# Designing an antibody Fv against methionine–tRNA ligase

The target was methionine–tRNA ligase from Planctomycetota: MSETTEVIQFEDFLKVKMRVGKVLEAHDHPNADKLIVLKVDLGNEQRQICAGLRGHYQADALVGRNIVVVTNLAPRMMRGQESNGMLLAASTADHTRVILLSPESDIPPGSPVS

The starting Fv (heavy chain H:, light chain L:, each numbered sequentially) was: VH: DVQLQESGPSLVKPSQTLSLTCSVTGDSVENMQLSWIRKFPGNRLEYMGYVTQWGTVRYNPSLKSRISITRDTSKNQYYLDLNSVTTEDTATYYCANLLYDYWGQGTLVTVSA VL: DIVLTQSPATLSVTPGNSVSLSCRASQSVYEEFHWYQQKSHESPRLLIKFADELESGIPSRFSGSGSGTDFTLSINSVETEDFGMYFCQQAYTVHFTFGGGTKLEIK

Predicted starting complex, target first:
């Protein structure tokens, strides 16, 4: 058996906290060609998240969608806009397609993901 | 044409609260991320914190127990309160929007008995 | 927090000569990094944003380079108006930090 990637324990996975978010607002990032800025409802709070969706989604088409958010990343700035969390997306190896991960059916904002 | 202007006392006694106002014209405080920065004697800059356009605040951890940044959207102002000041808090205080490089002119606050 | 170490602390130069100012970050800040100038009795002024992007209205003799942890501000053919303090700033974390500054002075 070849082991070329670090194996994590279940306890390591549990450190990553994920919740369903609902996109309330979205607009193109003013200073980054690849980013969209989202206002996301997580049930008990709202957050701004910057995501590499520009060119793959139109910002206004994101409003009302459910997304999966990693909620316990340290907030950071992305070209002058705060990003507090990270949404999950799948992409092809060449990054020509980027597809959001989302719940298959509607579910309340803030629902835990495991 | 955005302008920022600091106002408040130039002298504060130790152990008191330093309170400053930044008045904003040319755009609403609700559209801006607004920061407080100070410059100590000897030209060292310290970032103090910001309030986002959404009202969320982020504070410098070294000041977290003493600092409060708030805003009043009806007056188009935002505020700095720094509690329990010492002479080491003597500095020129700036309000700023760092994203667009808008700065007030700065106000010197001296903490002295 | 991310510590920015600027060097040298003071740089003496004859007008017309070129200089480089260094700033090193204690961990990677990618390109979320800015350079400011502050002259006596003035507020800071942004020179270079995002490591290498010249701010509008800043003379082209200013340039920035680097990414990650090592950054350089270059001034080609220093003019008398360029003397003053220069600060680097990381804007990667929400807890922005500044370097200790480099004083550029006439030789």
């Amino acid at each position: 058996m070849s082991e070329t990637t670090e194996v994590i324990q279940f306890e390591d996975f549990l450190k990553v906290k994920m919740r369903v978010g609902k996109v309330l607002e979205a607009h193109d990032h003013p200073n980054a060609d690849k980013l969209i800025v989202l206002k996301v409802d997580l049930g008990n709070e709202q957050r701004q998240i910057c995501a590499g969706l520009r060119g793959h989604y139109q910002a206004d088409a994101l409003v009302g969608r459910n997304i999966v958010v990693v909620t316990n990343l340290a907030p950071r700035m992305m070209r002058g806009q705060e990003s507090n969390g990270m949404l999950l997306a799948a992409s092809t190896a060449d990054h020509t397609r980027v597809i959001l991960l989302s719940p298959e059916s509607d579910i309340p904002p803030g629902s835990p993901v495991s | 044409d955005v302008q920022l202007q600091e106002s408040g006392p130039s002298l504060v006694k130790p152990s008191q609260t330093l309170s400053l106002t930044c008045s904003v014209t040319g755009d609403s405080v609700e559209n801006m991320q607004l920061s407080w920065i100070r410059k100590f004697p000897g030209n060292r800059l310290e970032y103090m914190g910001y309030v986002t356009q959404w009202g969320t605040v982020r504070y410098n951890p070294s000041l977290k127990s003493r600092i409060s940044i708030t805003r009043d959207t009806s007056k188009n102002q935002y505020y700095l309160d720094l509690n329990s000041v010492t002479t080491e808090d003597t500095a020129t205080y700036y309000c700023a929007n760092l994203l667009y490089d808008y700065w007030g002119q700065g106000t010197l606050v001296t903490v002295s008995a | 927090d991310i510590v920015l170490t600027q060097s040298p602390a003071t740089l003496s130069v004859t007008p017309g000569n070129s200089v480089s100012l260094s700033c090193r970050a204690s961990q990677s800040v990618y390109e979320e990094f800015h350079w400011y100038q502050q002259k006596s009795h003035e507020s800071p002024r942004l020179l270079i944003k995002f490591a290498d992007e010249l701010e509008s209205g800043i003379p082209s003799r200013f340039s920035g380079s680097g990414s990650g942890t090592d950054f350089t501000l270059s001034i080609n053919s220093v003019e008398t108006e360029d003397f003053g303090m220069y600060f680097c700033q990381q804007a990667y974390t929400v807890h922005f930090t500044f370097g200790g500054g480099t004083k550029l002075e006439i030789k």

Binding was never measured; all structures and outcomes here are computational predictions.

## 1. H:Tyr50→Pro and L:Glu32→Ser

H:Tyr50 in CDR-H2 hydrogen-bonded to target Glu82. L:Glu32 in CDR-L1 formed a salt bridge with target Arg76, lay against Met78 and Arg79, and hydrogen-bonded to the Arg79 backbone.

With proline and serine in place, predicted binding was greatly reduced, and the starting design remained the reference. No reliable pose emerged. Both sets of polar contacts were probably lost, but the two effects could not be separated.

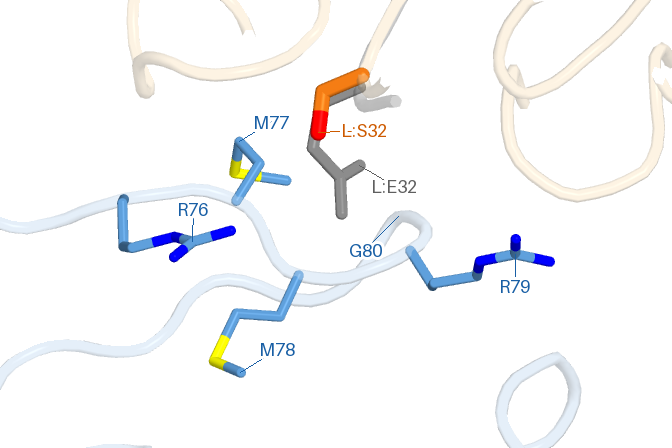
L:Glu32→Ser, with the old side chain gray, the new one orange and target Arg76 to Gly80 blue. Dashes in these pictures mark polar contacts in a single prediction; the description keeps to bonds found in a majority of the models.

## 2. H:Leu99→Asn

H:Leu99 in CDR-H3 rested against target Gly80. The modeled complex suggested that asparagine tightened binding, and this variant became the reference.

H:Asn99 only grazed target Asn31 and Gly80, so the benefit may have been indirect. H:Gln33 gained a hydrogen bond to the target Gly80 backbone, H:Leu98 met target Met77, and L:Val94 exchanged its contact with target Glu82 for Met77.

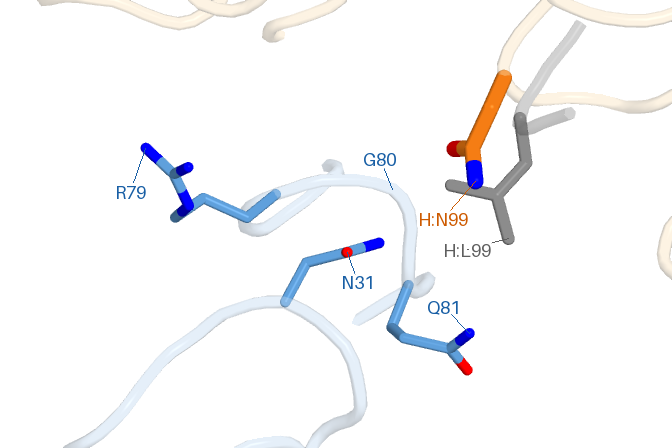
H:Leu99→Asn beside target Asn31 and Gly80.

## 3. L:Glu32→Gln and L:Tyr92→Gln

L:Glu32 still paired with target Arg76. L:Tyr92 in CDR-L3 lay against that arginine and shared a backbone hydrogen bond with target Met77.

The variant's predicted affinity sank far below the reference, and it was discarded. The binder could not be placed with confidence. Glutamine lacks both glutamate's charge and tyrosine's ring, so either substitution may have weakened the hold on Arg76.

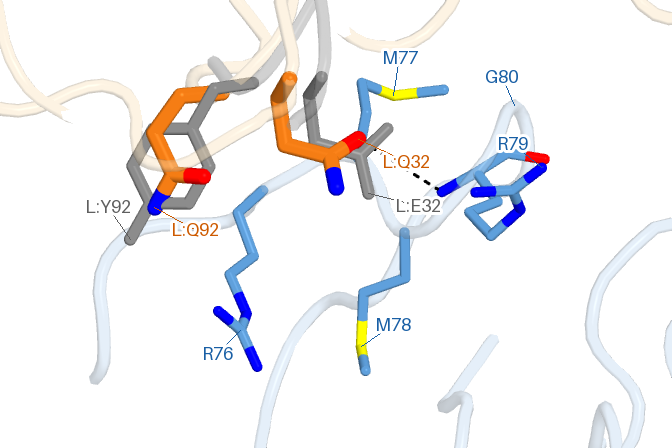
L:Glu32→Gln and L:Tyr92→Gln with target Arg76 to Gly80.

## 4. H:Asn99→Tyr and L:Tyr92→Trp

H:Asn99 lightly touched target Asn31 and Gly80, while L:Tyr92 engaged target Arg76 and Met77. With both substitutions, binding was expected to decrease sharply, so the reference stood.

There was no dependable pose to inspect. Both side chains had grown, and either might have crowded the interface.

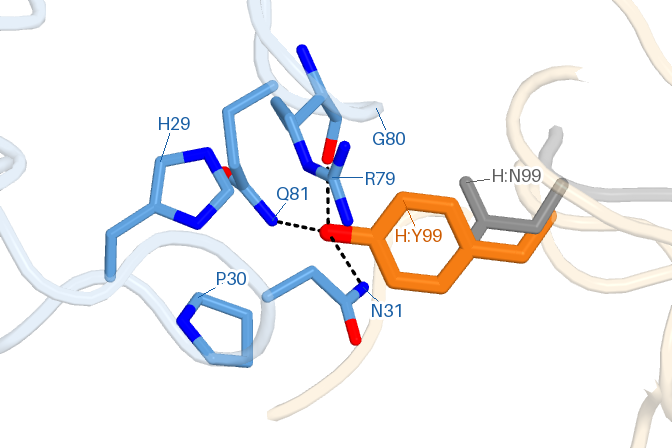
H:Asn99→Tyr near target Asn31, Arg79 and Gly80.

## 5. L:Thr93→Arg

L:Thr93 in CDR-L3 made marginal contact with target Met77. The modeled interface with arginine was plausibly less stable, and threonine stayed.

L:Arg93 merely brushed target Ala74 and Pro75. H:Tyr50 gained packing against target Glu82, but L:Val94 lost target Met77. The long, charged side chain may have disturbed its loop without earning a salt bridge.

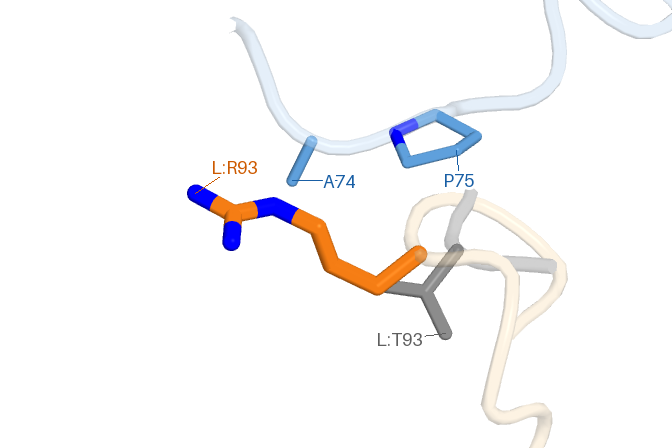
L:Thr93→Arg beside target Ala74 and Pro75.

## 6. H:Val57→Ile and L:Phe50→Trp

H:Val57 in CDR-H2 had no consistent target contact, and L:Phe50 in CDR-L2 lay against target Arg79. With both substitutions applied, predicted binding was enhanced, giving a new reference.

L:Trp50 kept Arg79 and also reached target Asn31, although H:Trp54 lost its hydrogen bond to target Gln48. H:Ile57 still had no steady partner. The larger aromatic ring offered a plausible explanation, but it was never tested alone.

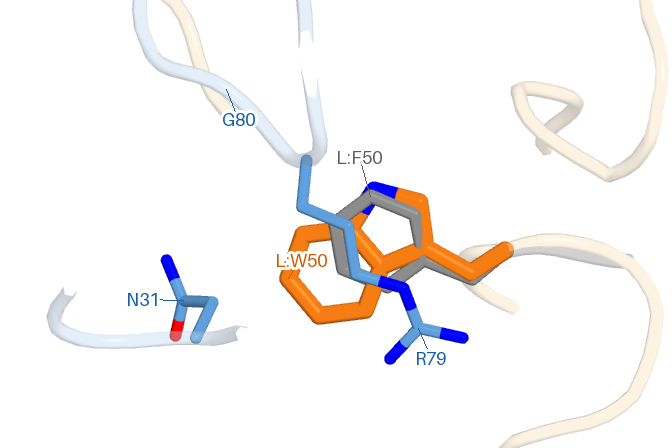
L:Phe50→Trp with target Asn31, Arg79 and Gly80.

## 7. H:Tyr50→Val and H:Trp54→Gln

In CDR-H2, H:Tyr50 touched target Met77 and hydrogen-bonded to Glu82, while H:Trp54 rested on target Gln48. The modeled complex suggested that these substitutions loosened binding, and neither was kept.

H:Val50 made no lasting contact, and H:Gln54 scarcely reached Gln48. H:Gln33 and H:Leu98 also lost their contacts with target Gly80 and Met77, respectively. Removing two aromatic rings probably left the interface underfilled.

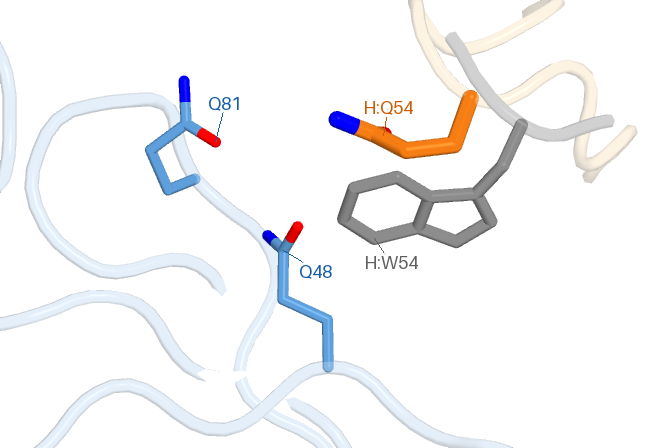
H:Trp54→Gln near target Gln48 and Gln81.

## 8. L:Phe96→Met

L:Phe96 in CDR-L3 packed against target Met77. With methionine there, binding was expected to increase, and the variant became the reference.

L:Met96 retained that contact, and H:Trp54 gained one with target Leu38. A flexible, nonpolar side chain may have fitted Met77 better than a rigid ring.

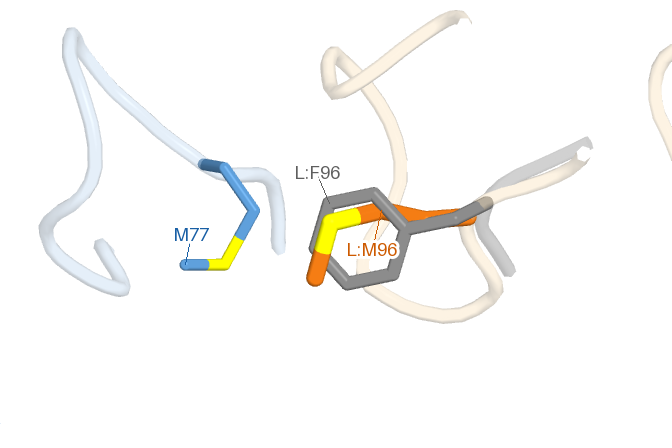
L:Phe96→Met beside target Met77.

## 9. H:Tyr100→Gly and L:Val94→Pro

H:Tyr100 in CDR-H3 had no regular target partner, whereas L:Val94 in CDR-L3 touched target Pro75, Arg76 and Met77. The modeled interface was plausibly more stable after these substitutions, and both were carried forward.

L:Pro94 kept only Pro75, while H:Leu98 gained target Gly80. These contacts did not readily explain the gain. Proline restricts a backbone and glycine frees it, so either might have adjusted loop shape.

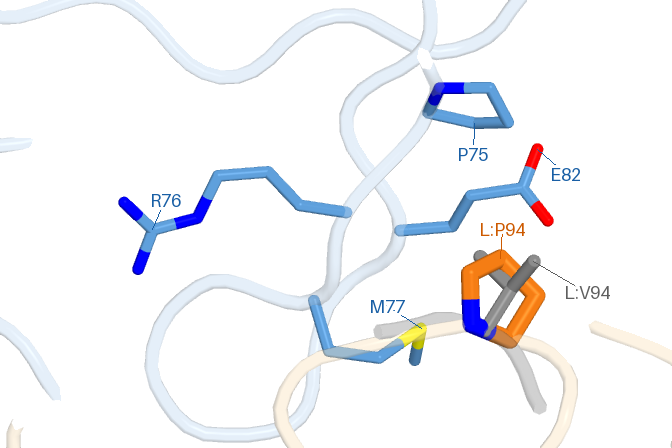
L:Val94→Pro with target Pro75, Arg76, Met77 and Glu82.

## 10. L:Met96→Arg

L:Met96 sat against target Met77. With arginine substituted, predicted binding was greatly reduced, and methionine was retained.

L:Arg96 only skimmed target Met77 and Gly80. H:Leu98 also lost Met77, and H:Arg58 lost target Pro75. A charge was probably costly in this nonpolar cluster.

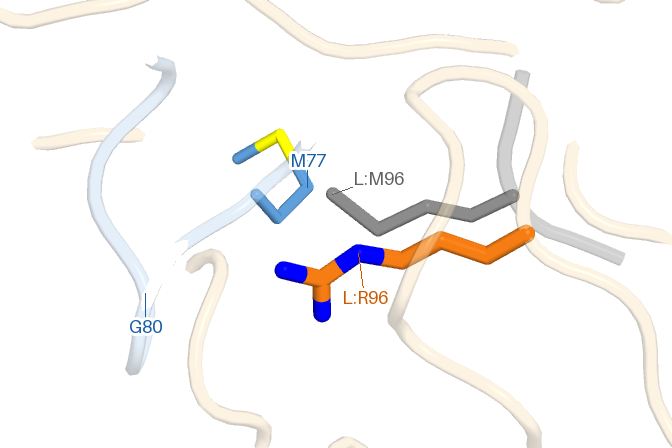
L:Met96→Arg near target Met77 and Gly80.

## 11. H:Arg58→Tyr and L:Glu32→Arg

H:Arg58 in CDR-H2 touched target Pro75 and formed a salt bridge with Glu82, while L:Glu32 formed another with target Arg76. The variant's predicted affinity fell far below the reference, which was kept.

No trustworthy pose resulted. The substitutions removed the binder's half of both salt bridges, and L:Arg32 may also have repelled target Arg76 and Arg79.

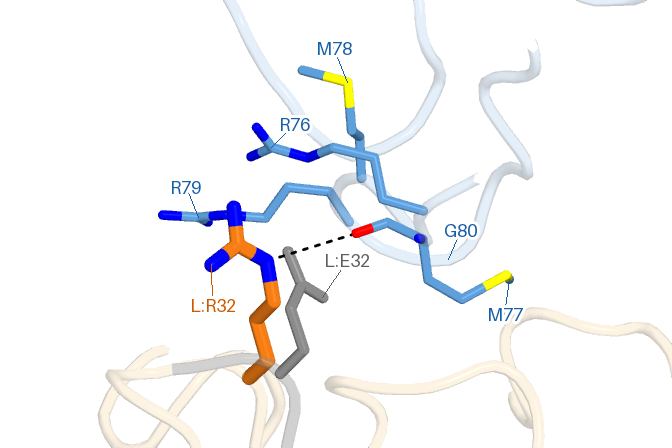
L:Glu32→Arg with target Arg76 to Gly80.

## 12. L:Trp50→Gln and L:Pro94→Gln

L:Trp50 spanned target Asn31 and Arg79, and L:Pro94 met target Pro75. With glutamine at both positions, binding was expected to decrease steeply, so the variant was dropped.

The glutamines kept Arg79 and Pro75, but the Asn31 contact disappeared, as did that between H:Arg58 and Pro75. Losing the broad ring, the backbone restraint or both may have been responsible.

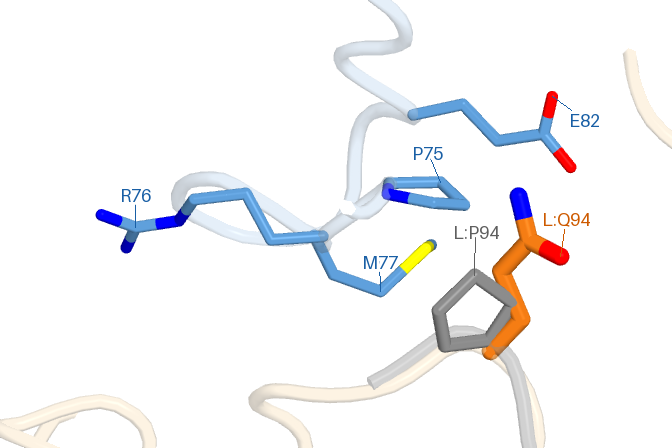
L:Pro94→Gln with target Pro75, Arg76, Met77 and Glu82.

## 13. H:Thr56→Ile and L:Ala91→Pro

H:Thr56 in CDR-H2 grazed target Glu82, and L:Ala91 in CDR-L3 grazed target Met77. The modeled interface after both substitutions was about as stable as before, and the reference stood.

H:Ile56 packed against target Arg47 and Gln48, while L:Pro91 stayed at the fringe of Met77. The added packing perhaps contributed little or was offset by the proline.

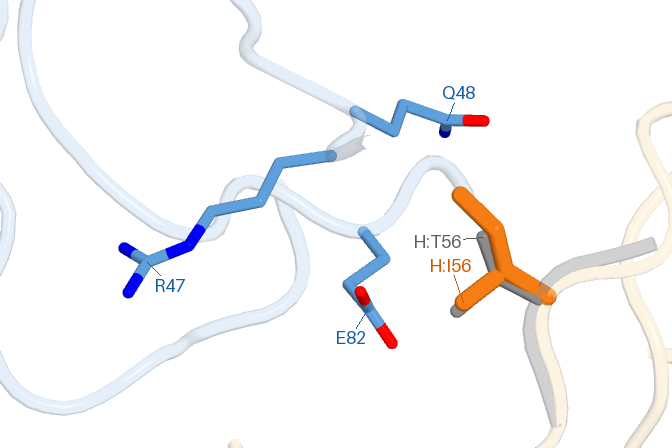
H:Thr56→Ile near target Arg47, Gln48 and Glu82.

## 14. H:Asn99→Leu

H:Asn99 made only faint contact with target Asn31 and Gly80. With the original leucine restored, predicted binding was roughly maintained, and the reference kept asparagine.

Leucine now had no persistent target contact. Asparagine's earlier advantage apparently depended on surroundings that had since changed.

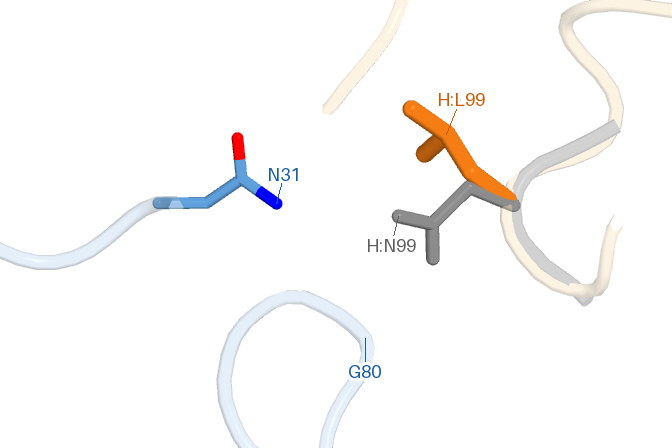
H:Asn99→Leu beside target Asn31 and Gly80.

## 15. H:Tyr50→Lys and H:Thr56→Pro

H:Tyr50 touched target Met77 and hydrogen-bonded to target Glu82, which H:Thr56 just reached. The modeled complex suggested that the pair greatly loosened binding, and it was set aside.

H:Lys50 kept Met77 but formed no bond to Glu82 despite its complementary charge, and H:Pro56 remained peripheral. H:Asn99 gained a hydrogen bond to the target Gly80 backbone, yet H:Arg58 and H:Leu98 lost packing. Lysine may have replaced the ring poorly, or proline may have distorted CDR-H2.

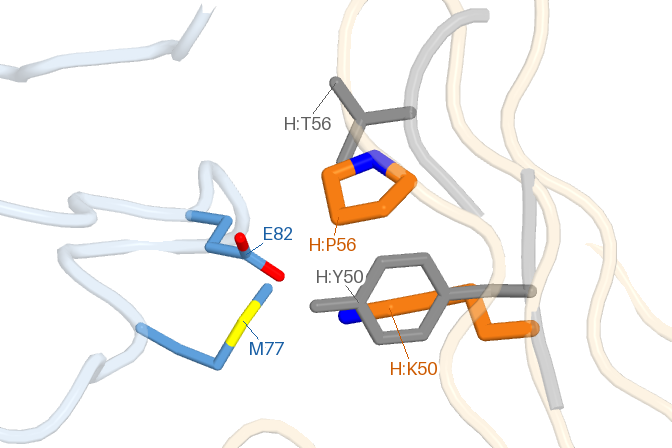
H:Tyr50→Lys and H:Thr56→Pro with target Met77 and Glu82.

## 16. H:Tyr50→Ala

H:Tyr50 bridged target Met77 and Glu82. The alanine variant's predicted affinity sank below the reference, so tyrosine stayed.

Alanine held neither partner. H:Trp54 regained its hydrogen bond to target Gln48 but lost one to Glu25, along with packing against Val37 and Leu38. This single substitution suggested that tyrosine mattered directly and perhaps also helped position CDR-H2.

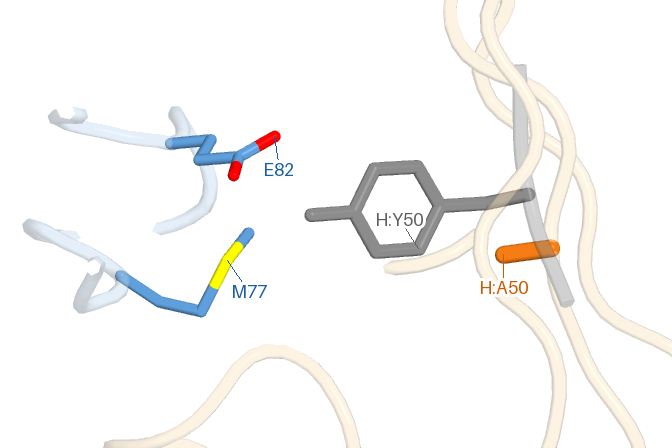
H:Tyr50→Ala beside target Met77 and Glu82.

## The best design

Variant 9 was the best overall: VH: DVQLQESGPSLVKPSQTLSLTCSVTGDSVENMQLSWIRKFPGNRLEYMGYVTQWGTIRYNPSLKSRISITRDTSKNQYYLDLNSVTTEDTATYYCANLNGDYWGQGTLVTVSA VL: DIVLTQSPATLSVTPGNSVSLSCRASQSVYEEFHWYQQKSHESPRLLIKWADELESGIPSRFSGSGSGTDFTLSINSVETEDFGMYFCQQAYTPHMTFGGGTKLEIK

It carried H:Val57→Ile, H:Leu99→Asn, H:Tyr100→Gly, L:Phe50→Trp, L:Val94→Pro and L:Phe96→Met. Its interface was confidently modeled, and its predicted binding far exceeded that of the start.

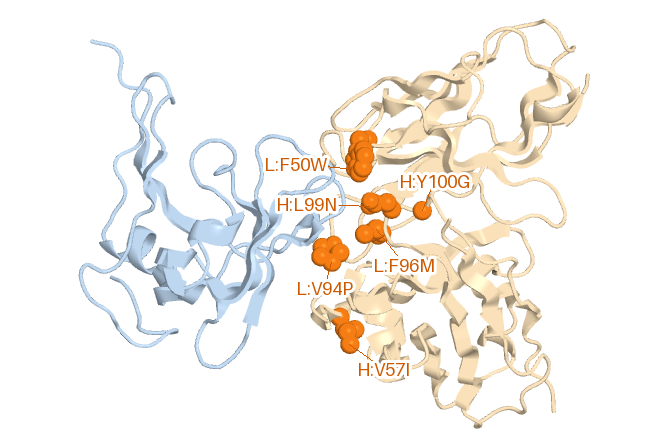
The final complex, with the target pale blue, the binder pale orange and the substituted side chains as orange spheres.

## What this target wants from a binder

The predictions favored complementary charges along target Arg76 to Glu82: acidic L:Glu32 and L:Glu53 for Arg76 and Arg79, and basic H:Arg58 for Glu82. Target Met77 was best served by nonpolar packing from L:Met96, H:Leu98 and H:Tyr50, which also hydrogen-bonded to Glu82.

They also favored aromatic surfaces, with L:Trp50 on target Asn31 and Arg79, L:Tyr92 on target Arg76, and H:Trp54 across the target strands bearing Glu25, His27, Val37 to Lys39 and Gln48. L:Pro94 met target Pro75, while polar H:Gln33 and H:Gln53 hydrogen-bonded to target Gly80 and Gln81.

Single substitutions argued against arginine at L:93 or L:96 and alanine at H:50. Replacing L:Glu32 or L:Tyr92 also looked best avoided, although that evidence came only from paired substitutions.